The binder covers a mostly helical surface of ATP synthase subunit delta from a Saprospiraceae bacterium, where nonpolar side chains lie among acidic and basic ones. It is an antibody Fv, with residues numbered sequentially along each chain rather than by an antibody scheme.

Target sequence: MSVTKLASRYAKSLLDLSQEQGVTEEVLSDVNGFQQMLENRDFKLLIDSPIINASKKSKIFKALFDGKVNKLTYAFFNIVLNKGREAYLPYIANEFVNQYRDLRGITTVKITMASQLSDDSLDAIKKKILDSNISANSLEVTTEIDPSIIGGYIVEIGDKLYDSSVLYQMNKLKKEFSTDLYEKTY

Starting heavy and light chains: VH: QVQLVQSGAEVKKPGSSVKVSCKASGGTFSNYTISWVRQAPGQGLEWMGRILILYGLINYAQKFQGRVTITADKSTSTAYMELSSLRSEDTAVYYCARRKYYDLDDLDYLESDVWGQGTAVTVSS VL: DIQMTQSPSSLSASVGDRVTITCRASQSISNYFSWYQQKPGKAPKLLIYAAKDLASGVPSRFSGSGSGTDFTLTITSLQPEDFATYYCQQRLGGSWTFGQGTKVEIK

Backbone model:
Amino acid sequence: MSVTKLASRYAKSLLDLSQEQGVTEEVLSDVNGFQQMLENRDFKLLIDSPIINASKKSKIFKALFDGKVNKLTYAFFNIVLNKGREAYLPYIANEFVNQYRDLRGITTVKITMASQLSDDSLDAIKKKILDSNISANSLEVTTEIDPSIIGGYIVEIGDKLYDSSVLYQMNKLKKEFSTDLYEKTY
Amino acid sequence: QVQLVQSGAEVKKPGSSVKVSCKASGGTFSNYTISWVRQAPGQGLEWMGRILILYGLINYAQKFQGRVTITADKSTSTAYMELSSLRSEDTAVYYCARRKYYDLDDLDYLESDVWGQGTAVTVSS
Amino acid sequence: DIQMTQSPSSLSASVGDRVTITCRASQSISNYFSWYQQKPGKAPKLLIYAAKDLASGVPSRFSGSGSGTDFTLTITSLQPEDFATYYCQQRLGGSWTFGQGTKVEIK
Repeated sequence: MSVTKLASRYAKSLLDLSQEQGVTEEVLSDVNGFQQMLENRDFKLLIDSPIINASKKSKIFKALFDGKVNKLTYAFFNIVLNKGREAYLPYIANEFVNQYRDLRGITTVKITMASQLSDDSLDAIKKKILDSNISANSLEVTTEIDPSIIGGYIVEIGDKLYDSSVLYQMNKLKKEFSTDLYEKTY
Repeated sequence: QVQLVQSGAEVKKPGSSVKVSCKASGGTFSNYTISWVRQAPGQGLEWMGRILILYGLINYAQKFQGRVTITADKSTSTAYMELSSLRSEDTAVYYCARRKYYDLDDLDYLESDVWGQGTAVTVSS
Repeated sequence: DIQMTQSPSSLSASVGDRVTITCRASQSISNYFSWYQQKPGKAPKLLIYAAKDLASGVPSRFSGSGSGTDFTLTITSLQPEDFATYYCQQRLGGSWTFGQGTKVEIK
């Protein structure tokens, strides 16, 4: 079984239990907090270490999480740790957030811009995406500045990409000039 | 094959307590979610609470909060429901049920339903 | 608490009839919803979980539909063994409530 399938099953179990317990938003907050902790190199190395014994990892998890996260979250972390599967926790956390978004109809959107757009311009783009019926209910938007696209913007929605950059148009024109050469090389 | 066998019928006086047992056989008891449901004569089903044994987490219906205690003993594979301060309105058949098979090690994840035979509790003076 | 309202409270039907029972939640419960069958003197039996999924060993004449607040149990060709009381249950949040039940009687 792949890491992705195993992580998906653990995440599904946590999401369903959190829904059945009525604590989904608290567990989501705890999972997001766990993801932020993974940005710390020492914590990530602790998670991945095959040398640090389970007893020591358990004491560290207790100090970090006991009384600081929801009881369901802490119990779940301990179950995973006791099975020696804590190295999967980063993948489980990512899957939990993805499955939560699917449950709530939240569509993730990444907007890459050549230069920072105004808040009004970003709101117009967001409205356009919502009006297109690509999104179910709401958007979770991240933005990025990349001057190498020269102008315009790129919108990534899930696994789909809508490139309205100047760089794309220039490359499209270059490819059209190269069509005869490209066909001959086939 | 999972089976849930409950303790026998009881007759109780008002103000007393009753503790109903639910012994599981088959499967891995620590992976069970055990719910307690009662049914008064001629009435519908009423959910009382549940225990998520693997997580050690317990929830009670608001109506029974303060009067019901749900526990589990992993060494005997037995869940318990104790209802205190009994009234005549507590006369019912009490069921234990495993609603969801929960096993993180098993790739074959099934929603299944196993019920005990029921325990009749009569509260009369 | 999320309230579950079944309709009708009872119905009379003949063998071979198509039967429809509805259940409405007081708020959205997504698909955290189940249908049960109970015969007199017996424990309830799970028919449908996750609103639409047949439990193990349940005949294909049973089907569930709905999401959110409105749910339907359908029996496409009623059999003699289907005369029973049917309950819906929601499983969202810390308190899992049942509907009041629908009794299906032989006409």

All structures here are predicted, and every verdict on binding is computed from them rather than measured. Each design adds one mutation to the reference, the best design so far. Binder residues are marked heavy or light, and all others belong to the target.

## Design 1: heavy L54N

Heavy Leu54, in CDR-H2, rests against the target's Ile79, and L54N exchanges it for a polar side chain of similar size. Predicted affinity is diminished relative to the reference.

The variant cannot be placed reliably on the target, so its contacts are unknown. An amide is probably a poor partner for isoleucine, which offers no side-chain hydrogen bond to replace those lost with water.

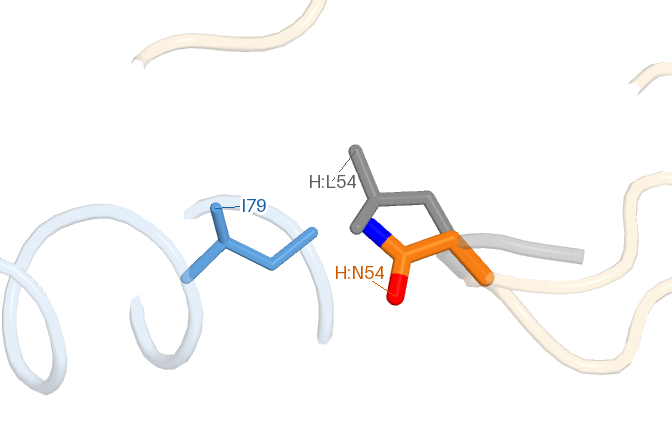
Heavy L54N beside Ile79, with the old side chain in gray, the new one in orange and the target in blue. Each close-up shows one of several predicted models, with close polar atoms joined by dashes; the text counts only contacts that most of the models share.

## Design 2: light Y32I

Light Tyr32, in CDR-L1, hydrogen-bonds to Asp16 and lies against Asp16, Gln19 and Glu20. The Y32I variant is predicted to bind less avidly than the reference.

No dependable binding geometry emerges. Isoleucine has neither the hydroxyl nor the broad ring of tyrosine, and either loss could matter on this polar stretch of helix.

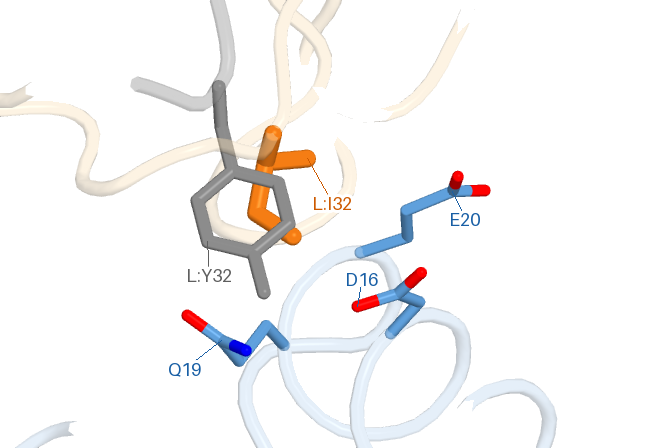
Light Y32I with the target's Asp16, Gln19 and Glu20.

## Design 3: heavy D105G

Heavy Asp105, in CDR-H3, forms salt bridges with Lys83 and Arg85. After D105G removes its side chain, the modelled interface is plausibly less stable.

The position of the binder is again uncertain. Losing the charge that complements this basic pair is a likely cause, although glycine may also loosen the loop.

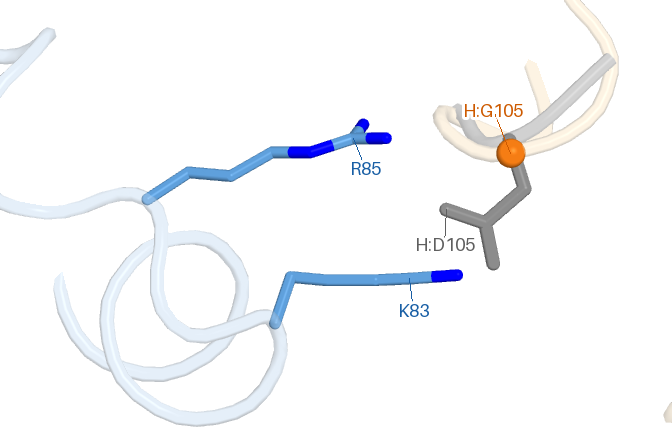
Heavy D105G with the target's Lys83 and Arg85.

## Design 4: heavy Y101I

Heavy Tyr101, also in CDR-H3, has no consistent contact with the target. I read the prediction for Y101I as a gain for binding, and this design becomes the reference.

Heavy Ile101 only grazes Glu20, which hardly explains the result. Elsewhere, heavy Asp106 gains a backbone hydrogen bond to Arg9, and the backbones of light Gly94 and Glu20 become hydrogen-bonded. The smaller, branched side chain may act indirectly, by letting the loops settle differently.

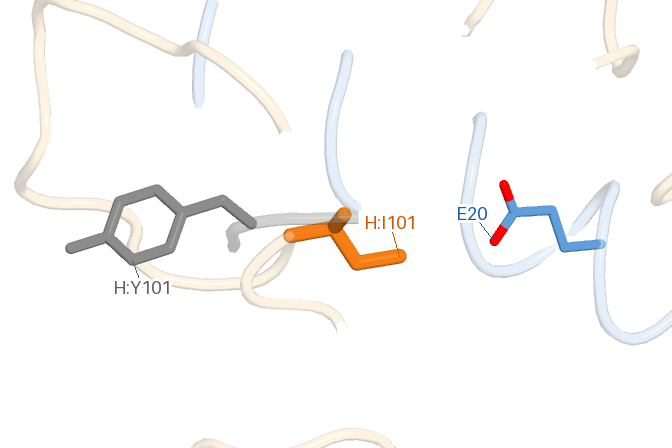
Heavy Y101I with the target's Glu20.

## Design 5: heavy L107D

Heavy Leu107 touches Met1 and makes a backbone hydrogen bond to Arg9. With L107D, the predicted affinity stays about where it was, and the reference is unchanged.

Heavy Asp107 forms salt bridges with Lys5 and Arg9 in place of those contacts. Heavy Leu57 also reaches Gln21, while the bond between light Gly94 and Glu20 disappears. The new charge pairs may merely repay what is lost, as salt bridges near solvent often add little.

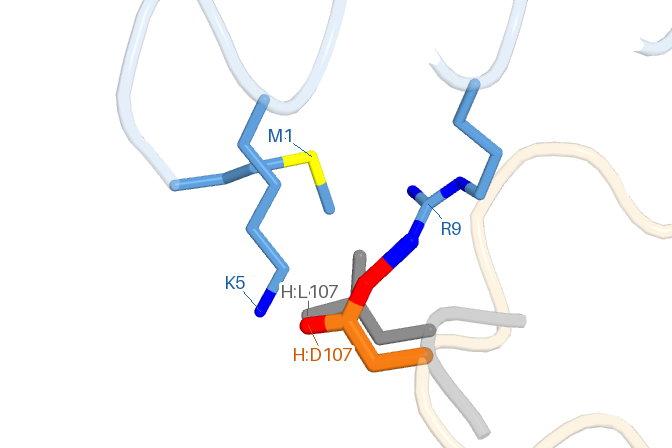
Heavy L107D with the target's Met1, Lys5 and Arg9.

## Design 6: heavy Y55W

Heavy Tyr55, in CDR-H2, nestles among Leu17, Leu72, Ala75, Phe76 and Ile79, a hydrophobic patch on the target. With Y55W, predicted binding comes out far weaker than for the reference.

Heavy Trp55 keeps most of these neighbors but loses Phe76, which now meets heavy Leu104. So modest a change in contacts does not fully explain so large a drop. The bulkier indole presumably fits poorly in a space suited to a single ring.

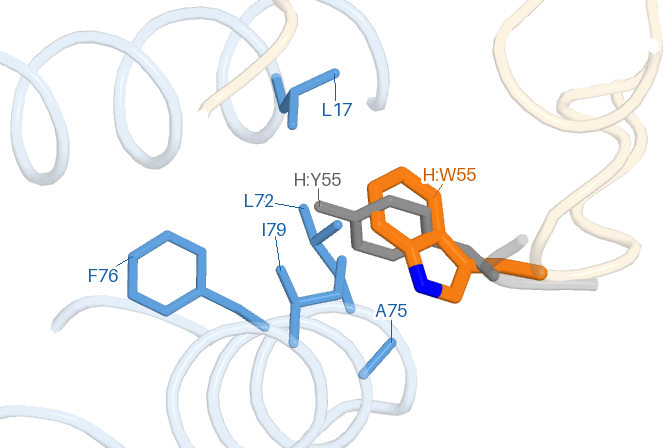
Heavy Y55W among the target's Leu17, Leu72, Ala75, Phe76 and Ile79.

## Design 7: light R91L

Light Arg91, in CDR-L3, forms a salt bridge with Glu20. After R91L, predicted affinity is essentially retained, and the reference stands.

Light Leu91 makes only glancing contact with Glu20, and heavy Leu107 loses its backbone bond to Arg9. The salt bridge appears dispensable, perhaps because light Tyr32 and light Trp96 also engage Glu20.

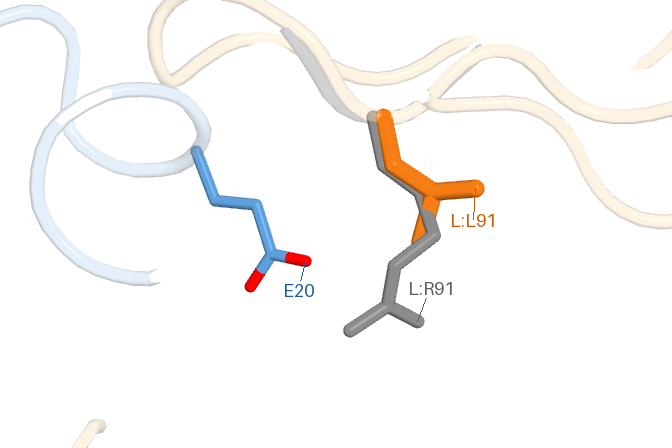
Light R91L with the target's Glu20.

## Design 8: light Y32R

Y32R places a positive charge where light Tyr32 bonds to Asp16 and covers Gln19 and Glu20. The variant is expected to bind less avidly than the reference.

Light Arg32 forms salt bridges with Asp16 and Glu20, and the surrounding network rearranges. Glu20 gains bonds from heavy Arg50 and heavy Arg99 but loses those from light Arg91 and light Trp96, while heavy Leu57 meets Gln21. Complementary charge apparently cannot replace the close fit of the ring, whose absence would also account for the isoleucine result.

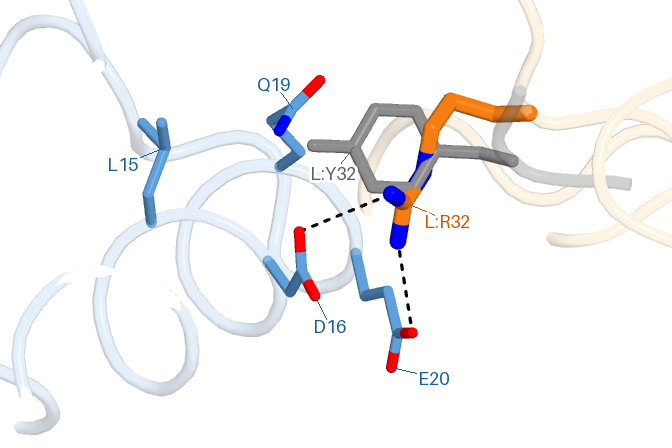
Light Y32R with the target's Leu15, Asp16, Gln19 and Glu20.

## Design 9: heavy D105Q

D105Q substitutes a longer, neutral amide for heavy Asp105, the salt-bridge partner of Lys83 and Arg85. The computed interface is plausibly less stable than that of the reference.

Heavy Gln105 merely brushes the basic pair. Heavy Arg50 gains a bond to the Glu20 backbone, and light Gly94 loses its own. Since glycine and glutamine both fall short, the negative charge is probably what this position contributes.

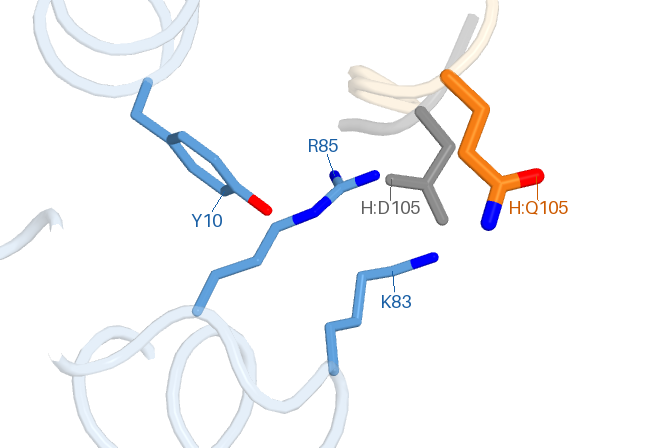
Heavy D105Q with the target's Tyr10, Lys83 and Arg85.

## Design 10: light L92H

Light Leu92, in CDR-L3, leans on Gln19. To my reading, L92H makes no real difference to predicted binding, and it is not carried forward.

Light His92 keeps that contact and adds a hydrogen bond to Gln19, while heavy Leu104 reaches Phe76. However, the backbone bonds from heavy Asp106 and heavy Leu107 to Arg9 vanish, as does that from light Gly94 to Glu20. Gains and losses may simply cancel.

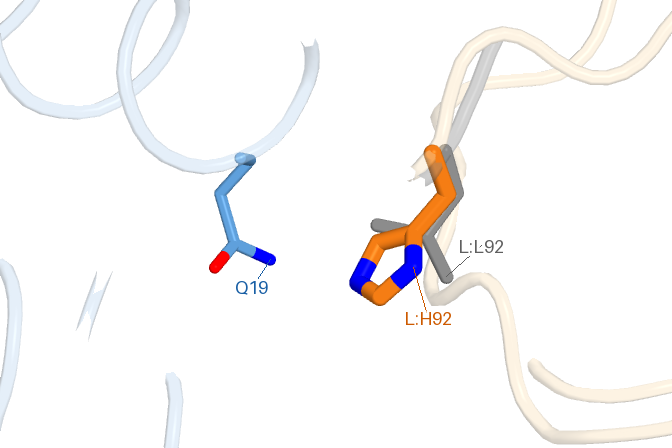
Light L92H with the target's Gln19.

## Design 11: heavy L57E

Heavy Leu57, in CDR-H2, sits against Lys71 and Leu72. With L57E, the predicted affinity for the target falls sharply.

The prediction settles on no trustworthy arrangement of the complex. Although Lys71 might seem to invite an acid, leucine probably uses the lysine's hydrocarbon stem and Leu72 as a nonpolar surface, against which a carboxylate would be costly to bury.

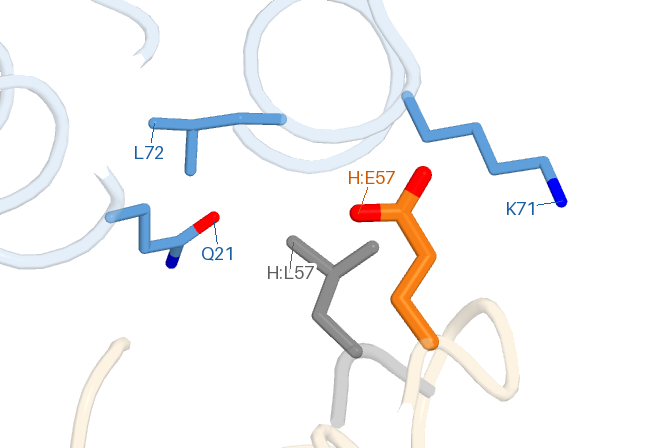
Heavy L57E with the target's Gln21, Lys71 and Leu72.

## Design 12: light Y32D

Y32D puts a short acidic side chain in place of light Tyr32, which contacts Asp16, Gln19 and Glu20. Modelled binding comes out far weaker than for the reference.

The variant has no reliable placement of its own. Like isoleucine and arginine, aspartate gives up the ring, and likely repulsion from Asp16 and Glu20 would explain why it fares worst.

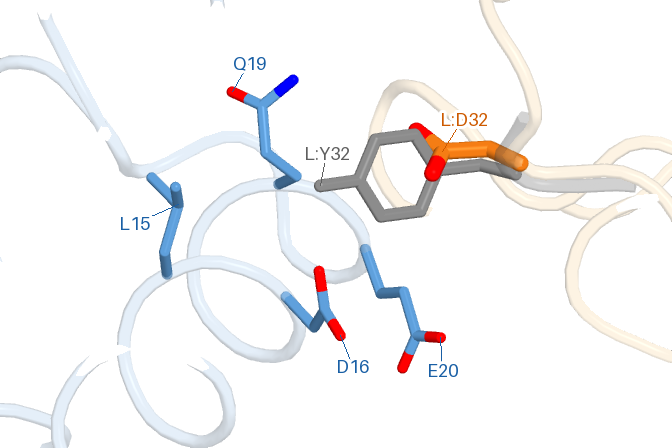
Light Y32D, laid onto the earlier design's pose, with the target's Leu15, Asp16, Gln19 and Glu20.

## Design 13: light S30Y

Light Ser30, in CDR-L1, makes only marginal contact with Leu103. With S30Y, predicted affinity is improved, and this design, which retains heavy Y101I, becomes the reference.

Light Tyr30 lies against Leu103 and Arg104 and hydrogen-bonds to the latter. Heavy Arg50 gains a bond to the Glu20 backbone, while the backbone bonds of heavy Leu107 to Arg9 and light Gly94 to Glu20 are lost. The ring seems to span a gap that serine leaves open, extending the interface onto helical surface that was scarcely used.

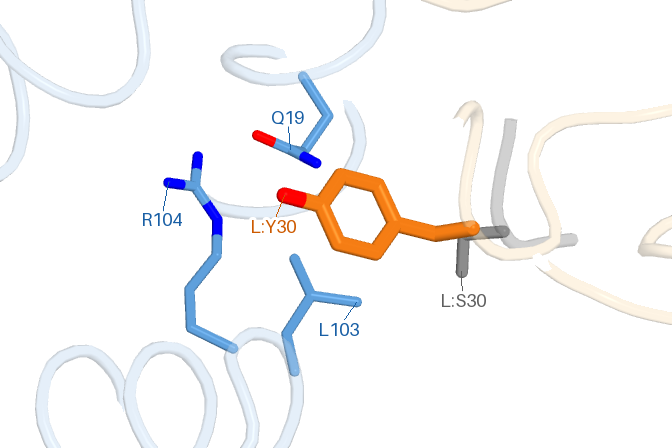
Light S30Y with the target's Gln19, Leu103 and Arg104.

## Design 14: heavy L104M

In the current reference, heavy Leu104 of CDR-H3 rests on Tyr10. The L104M variant is predicted to bind more avidly and becomes the reference.

Heavy Met104 touches Ser13 and Phe76 as well as Tyr10, and its backbone hydrogen-bonds to Arg9. Heavy Tyr102 also gains a hydrogen bond to Arg9. Being unbranched and flexible, methionine can probably reach farther between the helices while remaining nonpolar.

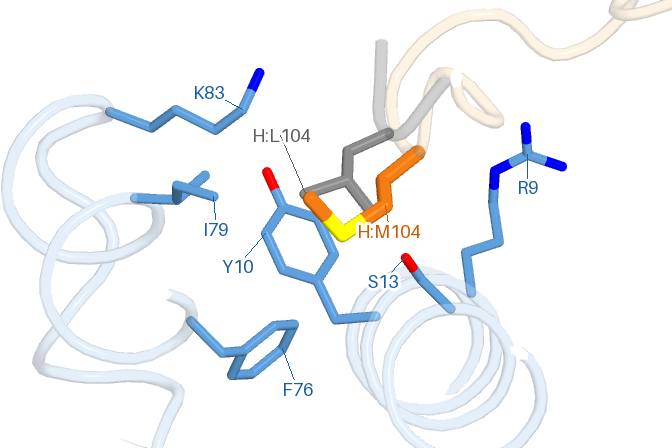
Heavy L104M with the target's Arg9, Tyr10, Ser13, Phe76, Ile79 and Lys83.

## The final design and the target's preferences

The best design overall combines heavy Y101I, light S30Y and heavy L104M. It is predicted to bind far better than the starting antibody, and its interface is modelled with confidence.

Final heavy and light chains: VH: QVQLVQSGAEVKKPGSSVKVSCKASGGTFSNYTISWVRQAPGQGLEWMGRILILYGLINYAQKFQGRVTITADKSTSTAYMELSSLRSEDTAVYYCARRKIYDMDDLDYLESDVWGQGTAVTVSS VL: DIQMTQSPSSLSASVGDRVTITCRASQSIYNYFSWYQQKPGKAPKLLIYAAKDLASGVPSRFSGSGSGTDFTLTITSLQPEDFATYYCQQRLGGSWTFGQGTKVEIK

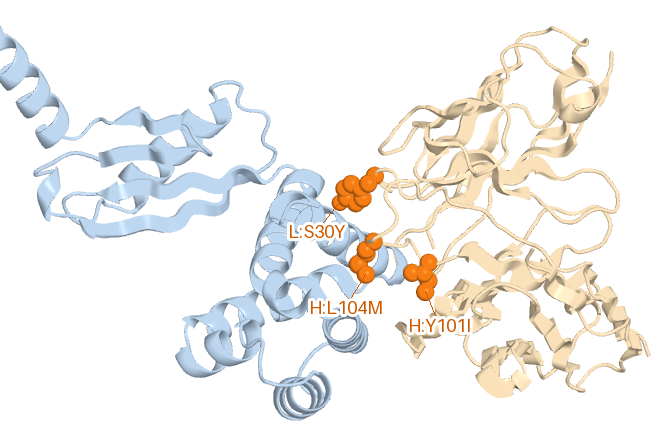
The whole final complex, with the target in pale blue, the binder in pale orange and the side chains that differ from the start as orange spheres.

The predictions favor well-fitted, largely nonpolar side chains over the patch formed by the target's Leu17, Leu72, Ala75, Phe76 and Ile79. Tyrosine at heavy 55 occupies it, with leucines at heavy 54 and 57 on its flanks and methionine at heavy 104 reaching Tyr10 and Phe76. In the light chain, they favor tyrosine at 32, against Asp16, Gln19 and Glu20, and at 30, against Leu103 and Arg104. The basic pair Lys83 and Arg85 calls for aspartate at heavy 105. Isoleucine is preferred to tyrosine at heavy 101, probably for its effect on nearby backbone bonds to Arg9 and Glu20.

Heavy 107, light 91 and light 92 tolerate the substitutions tried, but adding a salt bridge or hydrogen bond does not by itself raise predicted affinity. The changes to avoid are polar or charged residues at heavy 54 and 57, a larger ring at heavy 55, loss of the charge at heavy 105, and loss of the tyrosine at light 32, above all to an acid.